The target is an Asp23/Gls24 family envelope stress response protein from Bacillota.

Target sequence: MEKELKNELGKIIIDEEVIAKIAGIAVMECYGLVGMSSRSVQDGLADLLGWDNISKGVGVEISEDKVQLDLNIIVEYGTNIHEVAHNVMERVRYTLEKNVGIEIITIDVNVRGVRVGDAN

Starting antibody Fv, numbered sequentially along each chain: VH: EVQLVESGGGLVQPGGSLRLSCAASGFTLSNYFMHWVRQAPGKGLEWVGALNRGGNPGYNSNLKSRFTISRDTSKNTVYLQMNSLRAEDTAVYYCARLGDPPGTYGFAYWGQGTLVTVSS VL: DIQMTQSPSSLSASVGDRVTITCRASESFALFRSWYQQKPGKAPKLLIYNDDELESGVPSRFSGSGSGTDFTLTISSLQPEDFATYYCKQLYDFRFTFGQGTKVEIK

All the structures and binding changes here came from computational prediction, and none was measured.

The first mutant combined heavy-chain Gly103 to Leu with light-chain Phe94 to Val. It was predicted to bind far more weakly than the template, the best design so far and at this point the starting antibody. Light-chain Phe94, in CDR-L3, had rested against the target's Gly24, Ile25, Met28, Trp51 and Ile54, while heavy-chain Gly103, in CDR-H3, had made a backbone hydrogen bond to the target's Glu29. The mutant could not be placed reliably. Valine may have been too small for that broad hydrophobic patch, and leucine may have altered the loop, but their effects could not be separated.

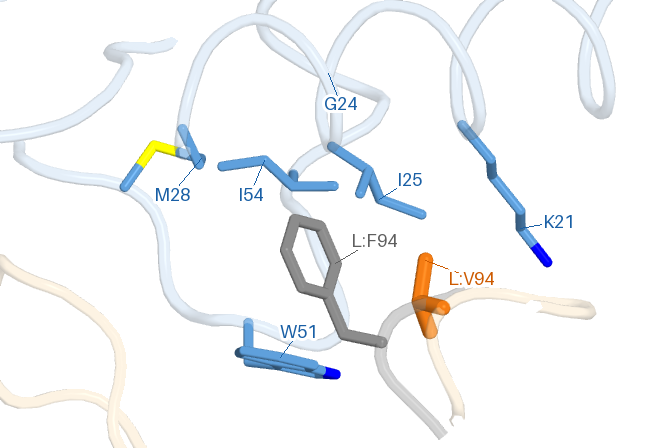
Light-chain Phe94 to Val near the target's Ile25, Met28 and Trp51, with the old side chain in gray, the new one in orange and target residues in blue. Here and below, any dashes link polar atoms that lie close in one sampled model; the description keeps to bonds found in a majority of the models.

Next came heavy-chain Gly58 to Arg, in CDR-H2. In the prediction, this looked like a much worse binder than the template. The glycine had only grazed the target's Trp51, and with arginine no dependable complex emerged. Such light contact hardly explained the loss, though a long side chain may have crowded the site or restricted the backbone.

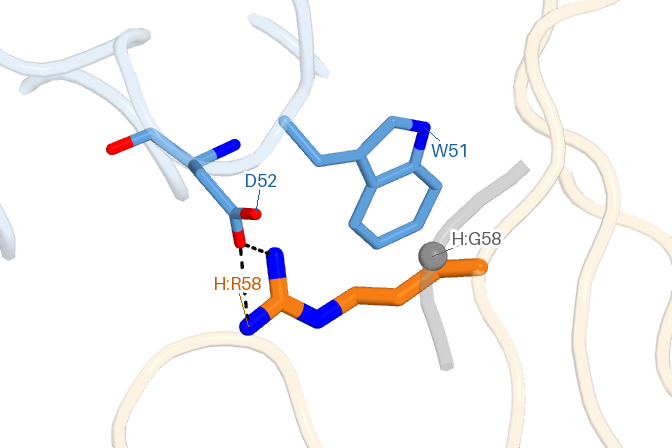
Heavy-chain Gly58 to Arg beside the target's Trp51 and Asp52.

Another mutant paired heavy-chain Gly58 to Ile with light-chain Glu53 to Gln. Next to the template, it was expected to bind far worse. Light-chain Glu53, in CDR-L2, had made no lasting contact with the target, and the new binding arrangement was again uncertain. Since both a charged and a hydrophobic replacement of heavy-chain Gly58 had fared badly, I would infer a need for glycine's small size or flexibility, although the light-chain mutation could have contributed here.

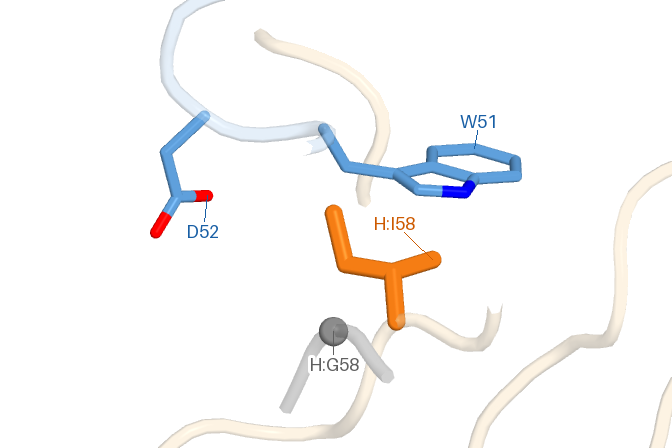
Heavy-chain Gly58 to Ile beside the target's Trp51 and Asp52.

Heavy-chain Ala50 to Val and heavy-chain Arg53 to Trp, both in CDR-H2, were then made together. The change hurt predicted binding badly. The alanine had sat against the target's Trp51, and the arginine had leaned on the target's Glu29 while hydrogen bonding to the backbone of Glu29 and Cys30. No trustworthy structure showed what took their place. Both mutations added bulk, so crowding was plausible, but neither could be singled out.

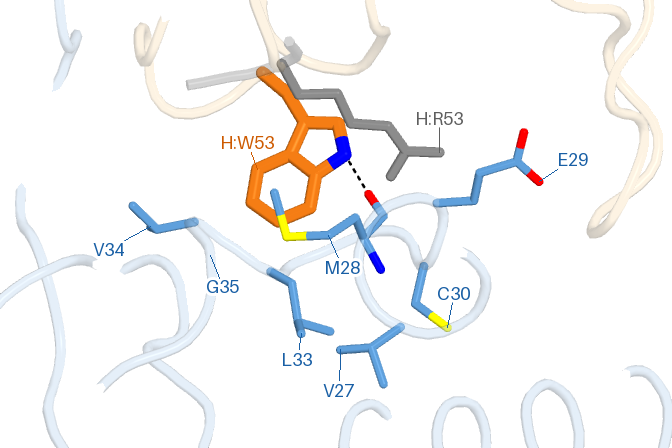
Heavy-chain Arg53 to Trp near the target's Met28, Glu29 and Cys30.

What if the binder took on heavy-chain Leu51 to Asn and heavy-chain Tyr105 to Arg? The computed result was a large loss of binding. Heavy-chain Leu51, in CDR-H2, had just brushed the target's Trp51, and heavy-chain Tyr105, in CDR-H3, had lain against the target's Glu29. An arginine beside a glutamate sounds attractive, but this mutant had no well-defined placement. Losing the flat ring may have cost packing, or the polar asparagine may have unsettled its own loop.

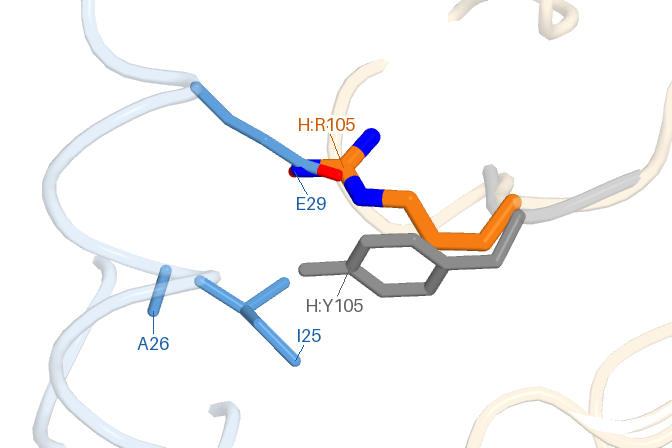
Heavy-chain Tyr105 to Arg, laid onto the template's pose, near the target's Ile25, Ala26 and Glu29.

Heavy-chain Tyr105 to Phe was evaluated on its own. This mutant was predicted to bind more strongly than the template. Where tyrosine had packed only against the target's Glu29, phenylalanine also reached its helical neighbors Ile25 and Met28. Removing the hydroxyl probably let the ring settle onto this largely nonpolar surface without burying a polar group. Elsewhere, light-chain Asn50 gained a backbone hydrogen bond to the target's Lys98. This mutant became the template.

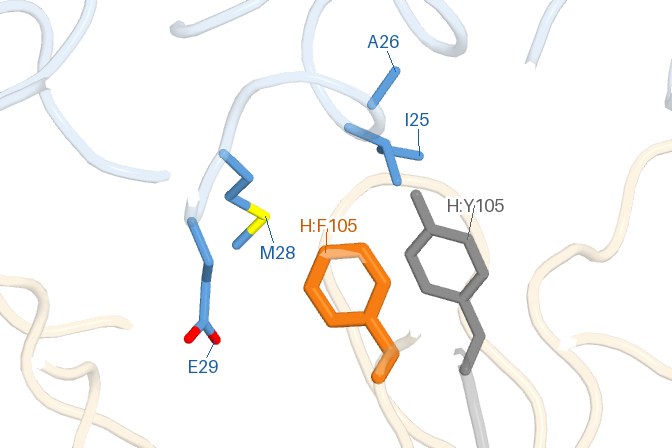
Heavy-chain Tyr105 to Phe with the target's Ile25, Met28 and Glu29.

The following mutant carried heavy-chain Phe33 to Ala and heavy-chain Thr104 to Met. It looked like a far poorer binder than the template in the model. The phenylalanine, in CDR-H1, had spanned the target's Met28, Glu29 and Trp51, whereas the threonine, in CDR-H3, had scarcely met the target's Arg91. The mutant's position on the target was unresolved. Alanine would be expected to leave a gap where the ring had been, though the longer methionine might also have interfered.

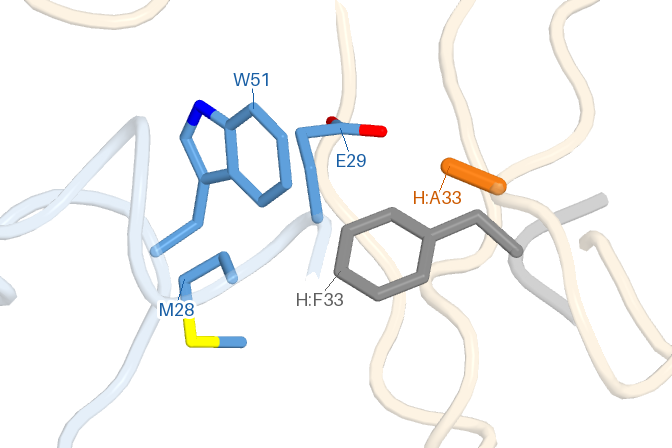
Heavy-chain Phe33 to Ala with the target's Met28, Glu29 and Trp51.

Heavy-chain Ala50 to Val returned, now with light-chain Asp51 to Leu. Compared with the template, predicted binding was much worse. The valine still touched the target's Trp51, but the leucine, in CDR-L2, lost the aspartate's faint contact with the target's Lys98 and Asn99. Contacts around CDR-H2 shifted too. Heavy-chain Asn52 moved from the target's Trp51 to Met28, heavy-chain Gly54 traded a hydrogen bond with the target's Arg115 for one with Val34, and heavy-chain Arg71 lost its bond to the backbone of the target's Ala119. Valine may have nudged the loop, and removing an acid near a lysine may have hurt as well.

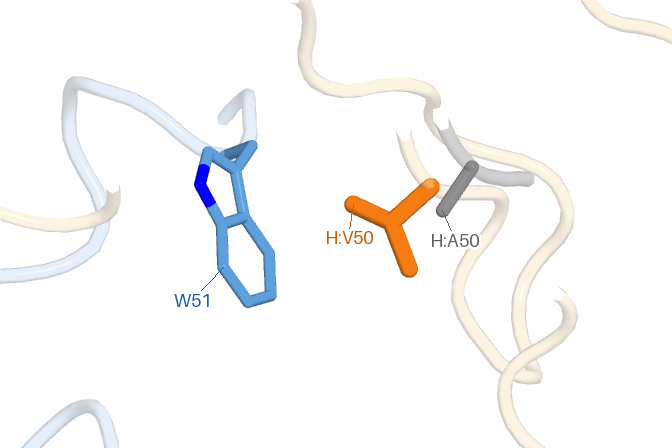
Heavy-chain Ala50 to Val beside the target's Trp51.

Then came heavy-chain Pro57 to Thr with light-chain Leu31 to Arg. This change was computed to weaken binding severely. The proline, in CDR-H2, had lightly touched the target's Trp51, and the leucine, in CDR-L1, had nestled against the target's Ile22 and Asn99. No reliable complex was obtained. Arginine would bring charge to a partly hydrophobic spot near the target's Lys98, and threonine could loosen a loop that proline had stiffened, so either might have been responsible.

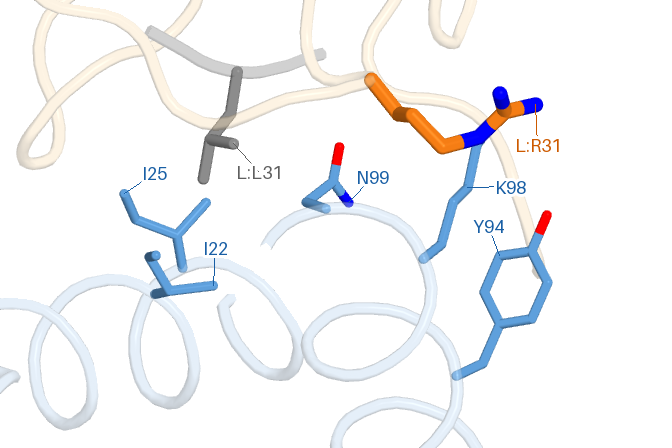
Light-chain Leu31 to Arg, laid onto the template's pose, near the target's Ile22, Lys98 and Asn99.

Suppose the binder took on just heavy-chain Phe33 to Tyr. The predicted result was a steep loss of binding. The template's ring had fitted against the target's Met28, Glu29 and Trp51, and one added hydroxyl left the model without a convincing placement. Taken with the alanine mutant, this suggested a snug, nonpolar site suited to phenylalanine itself.

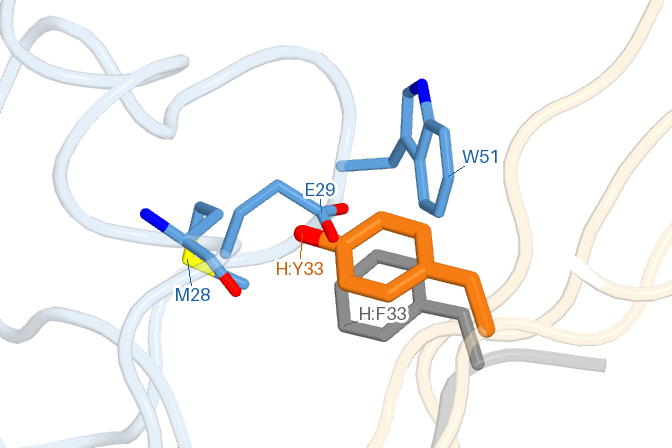
Heavy-chain Phe33 to Tyr with the target's Met28, Glu29 and Trp51.

Light-chain Asp51 to Asn was also tested alone. This mutant was expected to bind more weakly than the template. The aspartate had skimmed the target's Lys98 and Asn99, but asparagine kept only the slight contact with Asn99. Light-chain Asn50 lost its backbone hydrogen bond to the target's Lys98, and light-chain Phe32 came away from the target's Thr95. Because asparagine keeps the shape and drops the charge, attraction to the lysine probably mattered, which also fitted the leucine mutant.

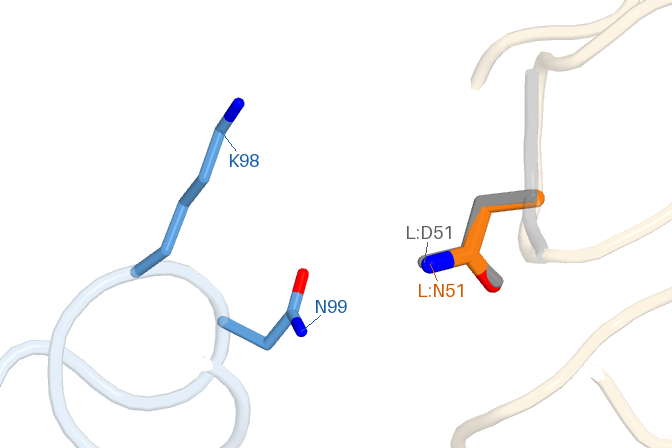
Light-chain Asp51 to Asn near the target's Lys98 and Asn99.

The next mutant joined heavy-chain Arg53 to Pro with light-chain Arg95 to Gln. By prediction, it looked like a better binder than the template. Proline still packed against the target's Glu29 but gave up the arginine's hydrogen bonds to the backbone of Met28, Glu29, Cys30 and Leu33. Glutamine, in CDR-L3, gave up a salt bridge with the target's Asp52 and found no steady partner. Heavy-chain Ala50 and Asn52 also left the target's Trp51, and heavy-chain Leu98 left the target's Glu29.

In exchange, heavy-chain Asn52 packed against the target's Met28 and hydrogen bonded to its backbone, while heavy-chain Gly54 paired backbone to backbone with the target's Leu33. Proline may have held CDR-H2 in a shape that suited this edge of the target, but neither mutation was tested alone. Both were carried into the new template.

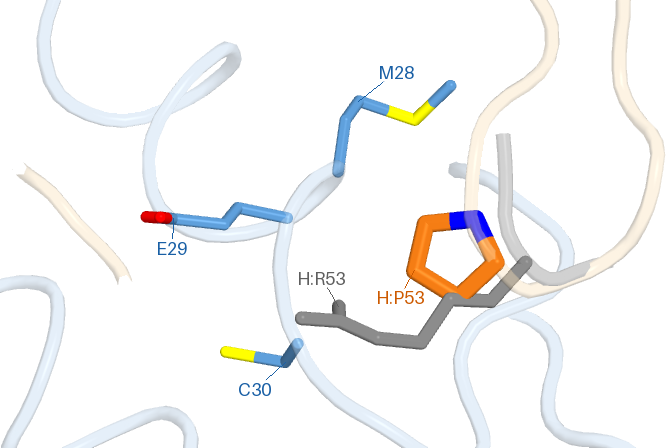
Heavy-chain Arg53 to Pro, with the old binder laid onto the new pose, near the target's Met28, Glu29 and Cys30.

Heavy-chain Gly106 to Thr, in CDR-H3, followed. Next to the template, it was modelled to bind about equally well. Neither residue made steady contact with the target, which probably explained the tolerance. Heavy-chain Gly54 lost its hydrogen bond to the target's Arg115, and light-chain Phe32 its packing on the target's Ile25, without an evident cost. The mutation was not kept.

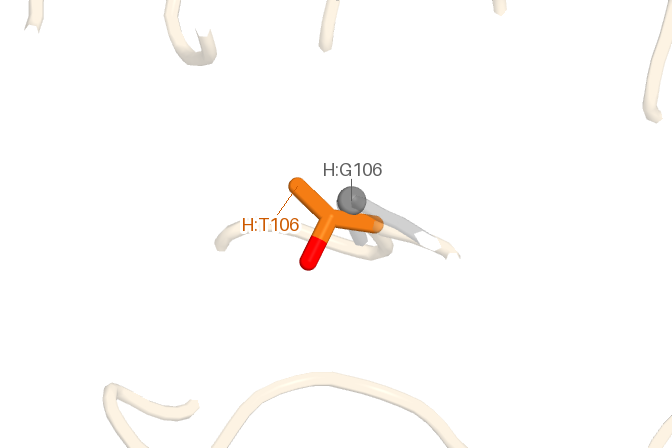
Heavy-chain Gly106 to Thr, with no target residue close enough to be drawn.

Heavy-chain Asn31 to Asp was combined with heavy-chain Asn52 to Gly. The change greatly hurt predicted binding. Heavy-chain Asn31, in CDR-H1, had rested on the target's Tyr31, whereas aspartate put a negative charge near the target's Glu76. Heavy-chain Asn52 had packed against the target's Met28 and hydrogen bonded to the backbone of Met28, Leu33 and Val34, and glycine kept none of this. Neighboring contacts rearranged, with some gains, but heavy-chain Asn56 lost its hydrogen bond to the target's Trp51. Charge repulsion and the missing amide were both plausible causes.

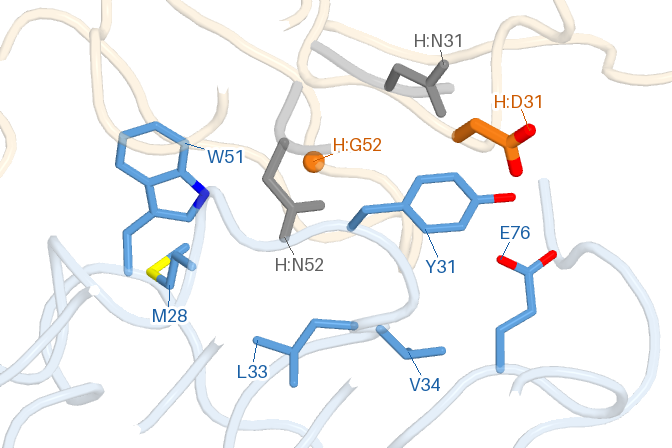
Heavy-chain Asn31 to Asp and Asn52 to Gly with the target's Met28, Tyr31, Leu33, Val34 and Glu76.

And if the binder took on heavy-chain Gly103 to Leu with heavy-chain Phe105 to Arg? The expected result was a loss of binding. Leucine packed against the target's Ile25 and Glu29 but lost glycine's backbone hydrogen bond to Glu29. Arginine abandoned the ring's packing on those same residues and formed no lasting contact. Heavy-chain Gly54 and Thr73 also lost backbone hydrogen bonds to the target's Arg115 and Asn120, respectively. Leucine could evidently be accommodated, but seemed not to make up for what the pair had removed.

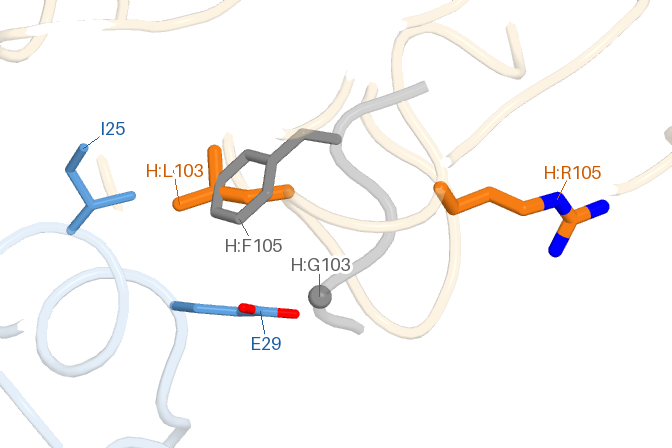
Heavy-chain Gly103 to Leu and Phe105 to Arg, with the old binder laid onto the new pose, near the target's Ile25 and Glu29.

The best design therefore carried heavy-chain Tyr105 to Phe, heavy-chain Arg53 to Pro and light-chain Arg95 to Gln. It was predicted to bind far better than the starting antibody, with moderate confidence in the modelled interface.

Final sequence: VH: EVQLVESGGGLVQPGGSLRLSCAASGFTLSNYFMHWVRQAPGKGLEWVGALNPGGNPGYNSNLKSRFTISRDTSKNTVYLQMNSLRAEDTAVYYCARLGDPPGTFGFAYWGQGTLVTVSS VL: DIQMTQSPSSLSASVGDRVTITCRASESFALFRSWYQQKPGKAPKLLIYNDDELESGVPSRFSGSGSGTDFTLTISSLQPEDFATYYCKQLYDFQFTFGQGTKVEIK

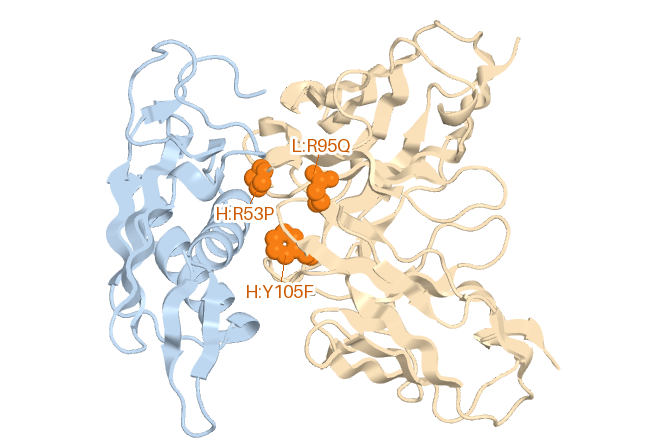
The whole final complex, with the target in pale blue, the binder in pale orange and the side chains that differ from the start as orange spheres.

So what did this target want? The predictions favored nonpolar rings over its helical Ile25, Met28 and Glu29 and the nearby Trp51, supplied by heavy-chain Phe33 and Phe105 and light-chain Phe94. At both heavy-chain sites, phenylalanine beat tyrosine. Light-chain Phe29, Leu31, Phe32 and Leu91 extended the hydrophobic cover across the target's Val18, Ile22 and Ile25, though none was tested alone.

Around that core, the predictions favored heavy-chain Asn52, Gly54 and Asn56 hydrogen bonding to the target's exposed backbone, with heavy-chain Pro53 alongside and light-chain Gln95 as its companion mutation. They also favored glycine at heavy-chain 58 and an acid at light-chain 51, near the target's Lys98. Light-chain Asp93 kept its salt bridge with the target's Lys21, whereas the bridge to the target's Asp52 appeared dispensable.

The clearest things to avoid were a hydroxyl on heavy-chain Phe33, bulk at heavy-chain 58 and loss of the charge at light-chain 51. On the weaker evidence of paired mutations, the predictions also disfavored shrinking the central rings, putting arginine at heavy-chain 105 or light-chain 31, enlarging heavy-chain Ala50 or Gly103, removing the amide of heavy-chain Asn52, and placing an acid near the target's Glu76.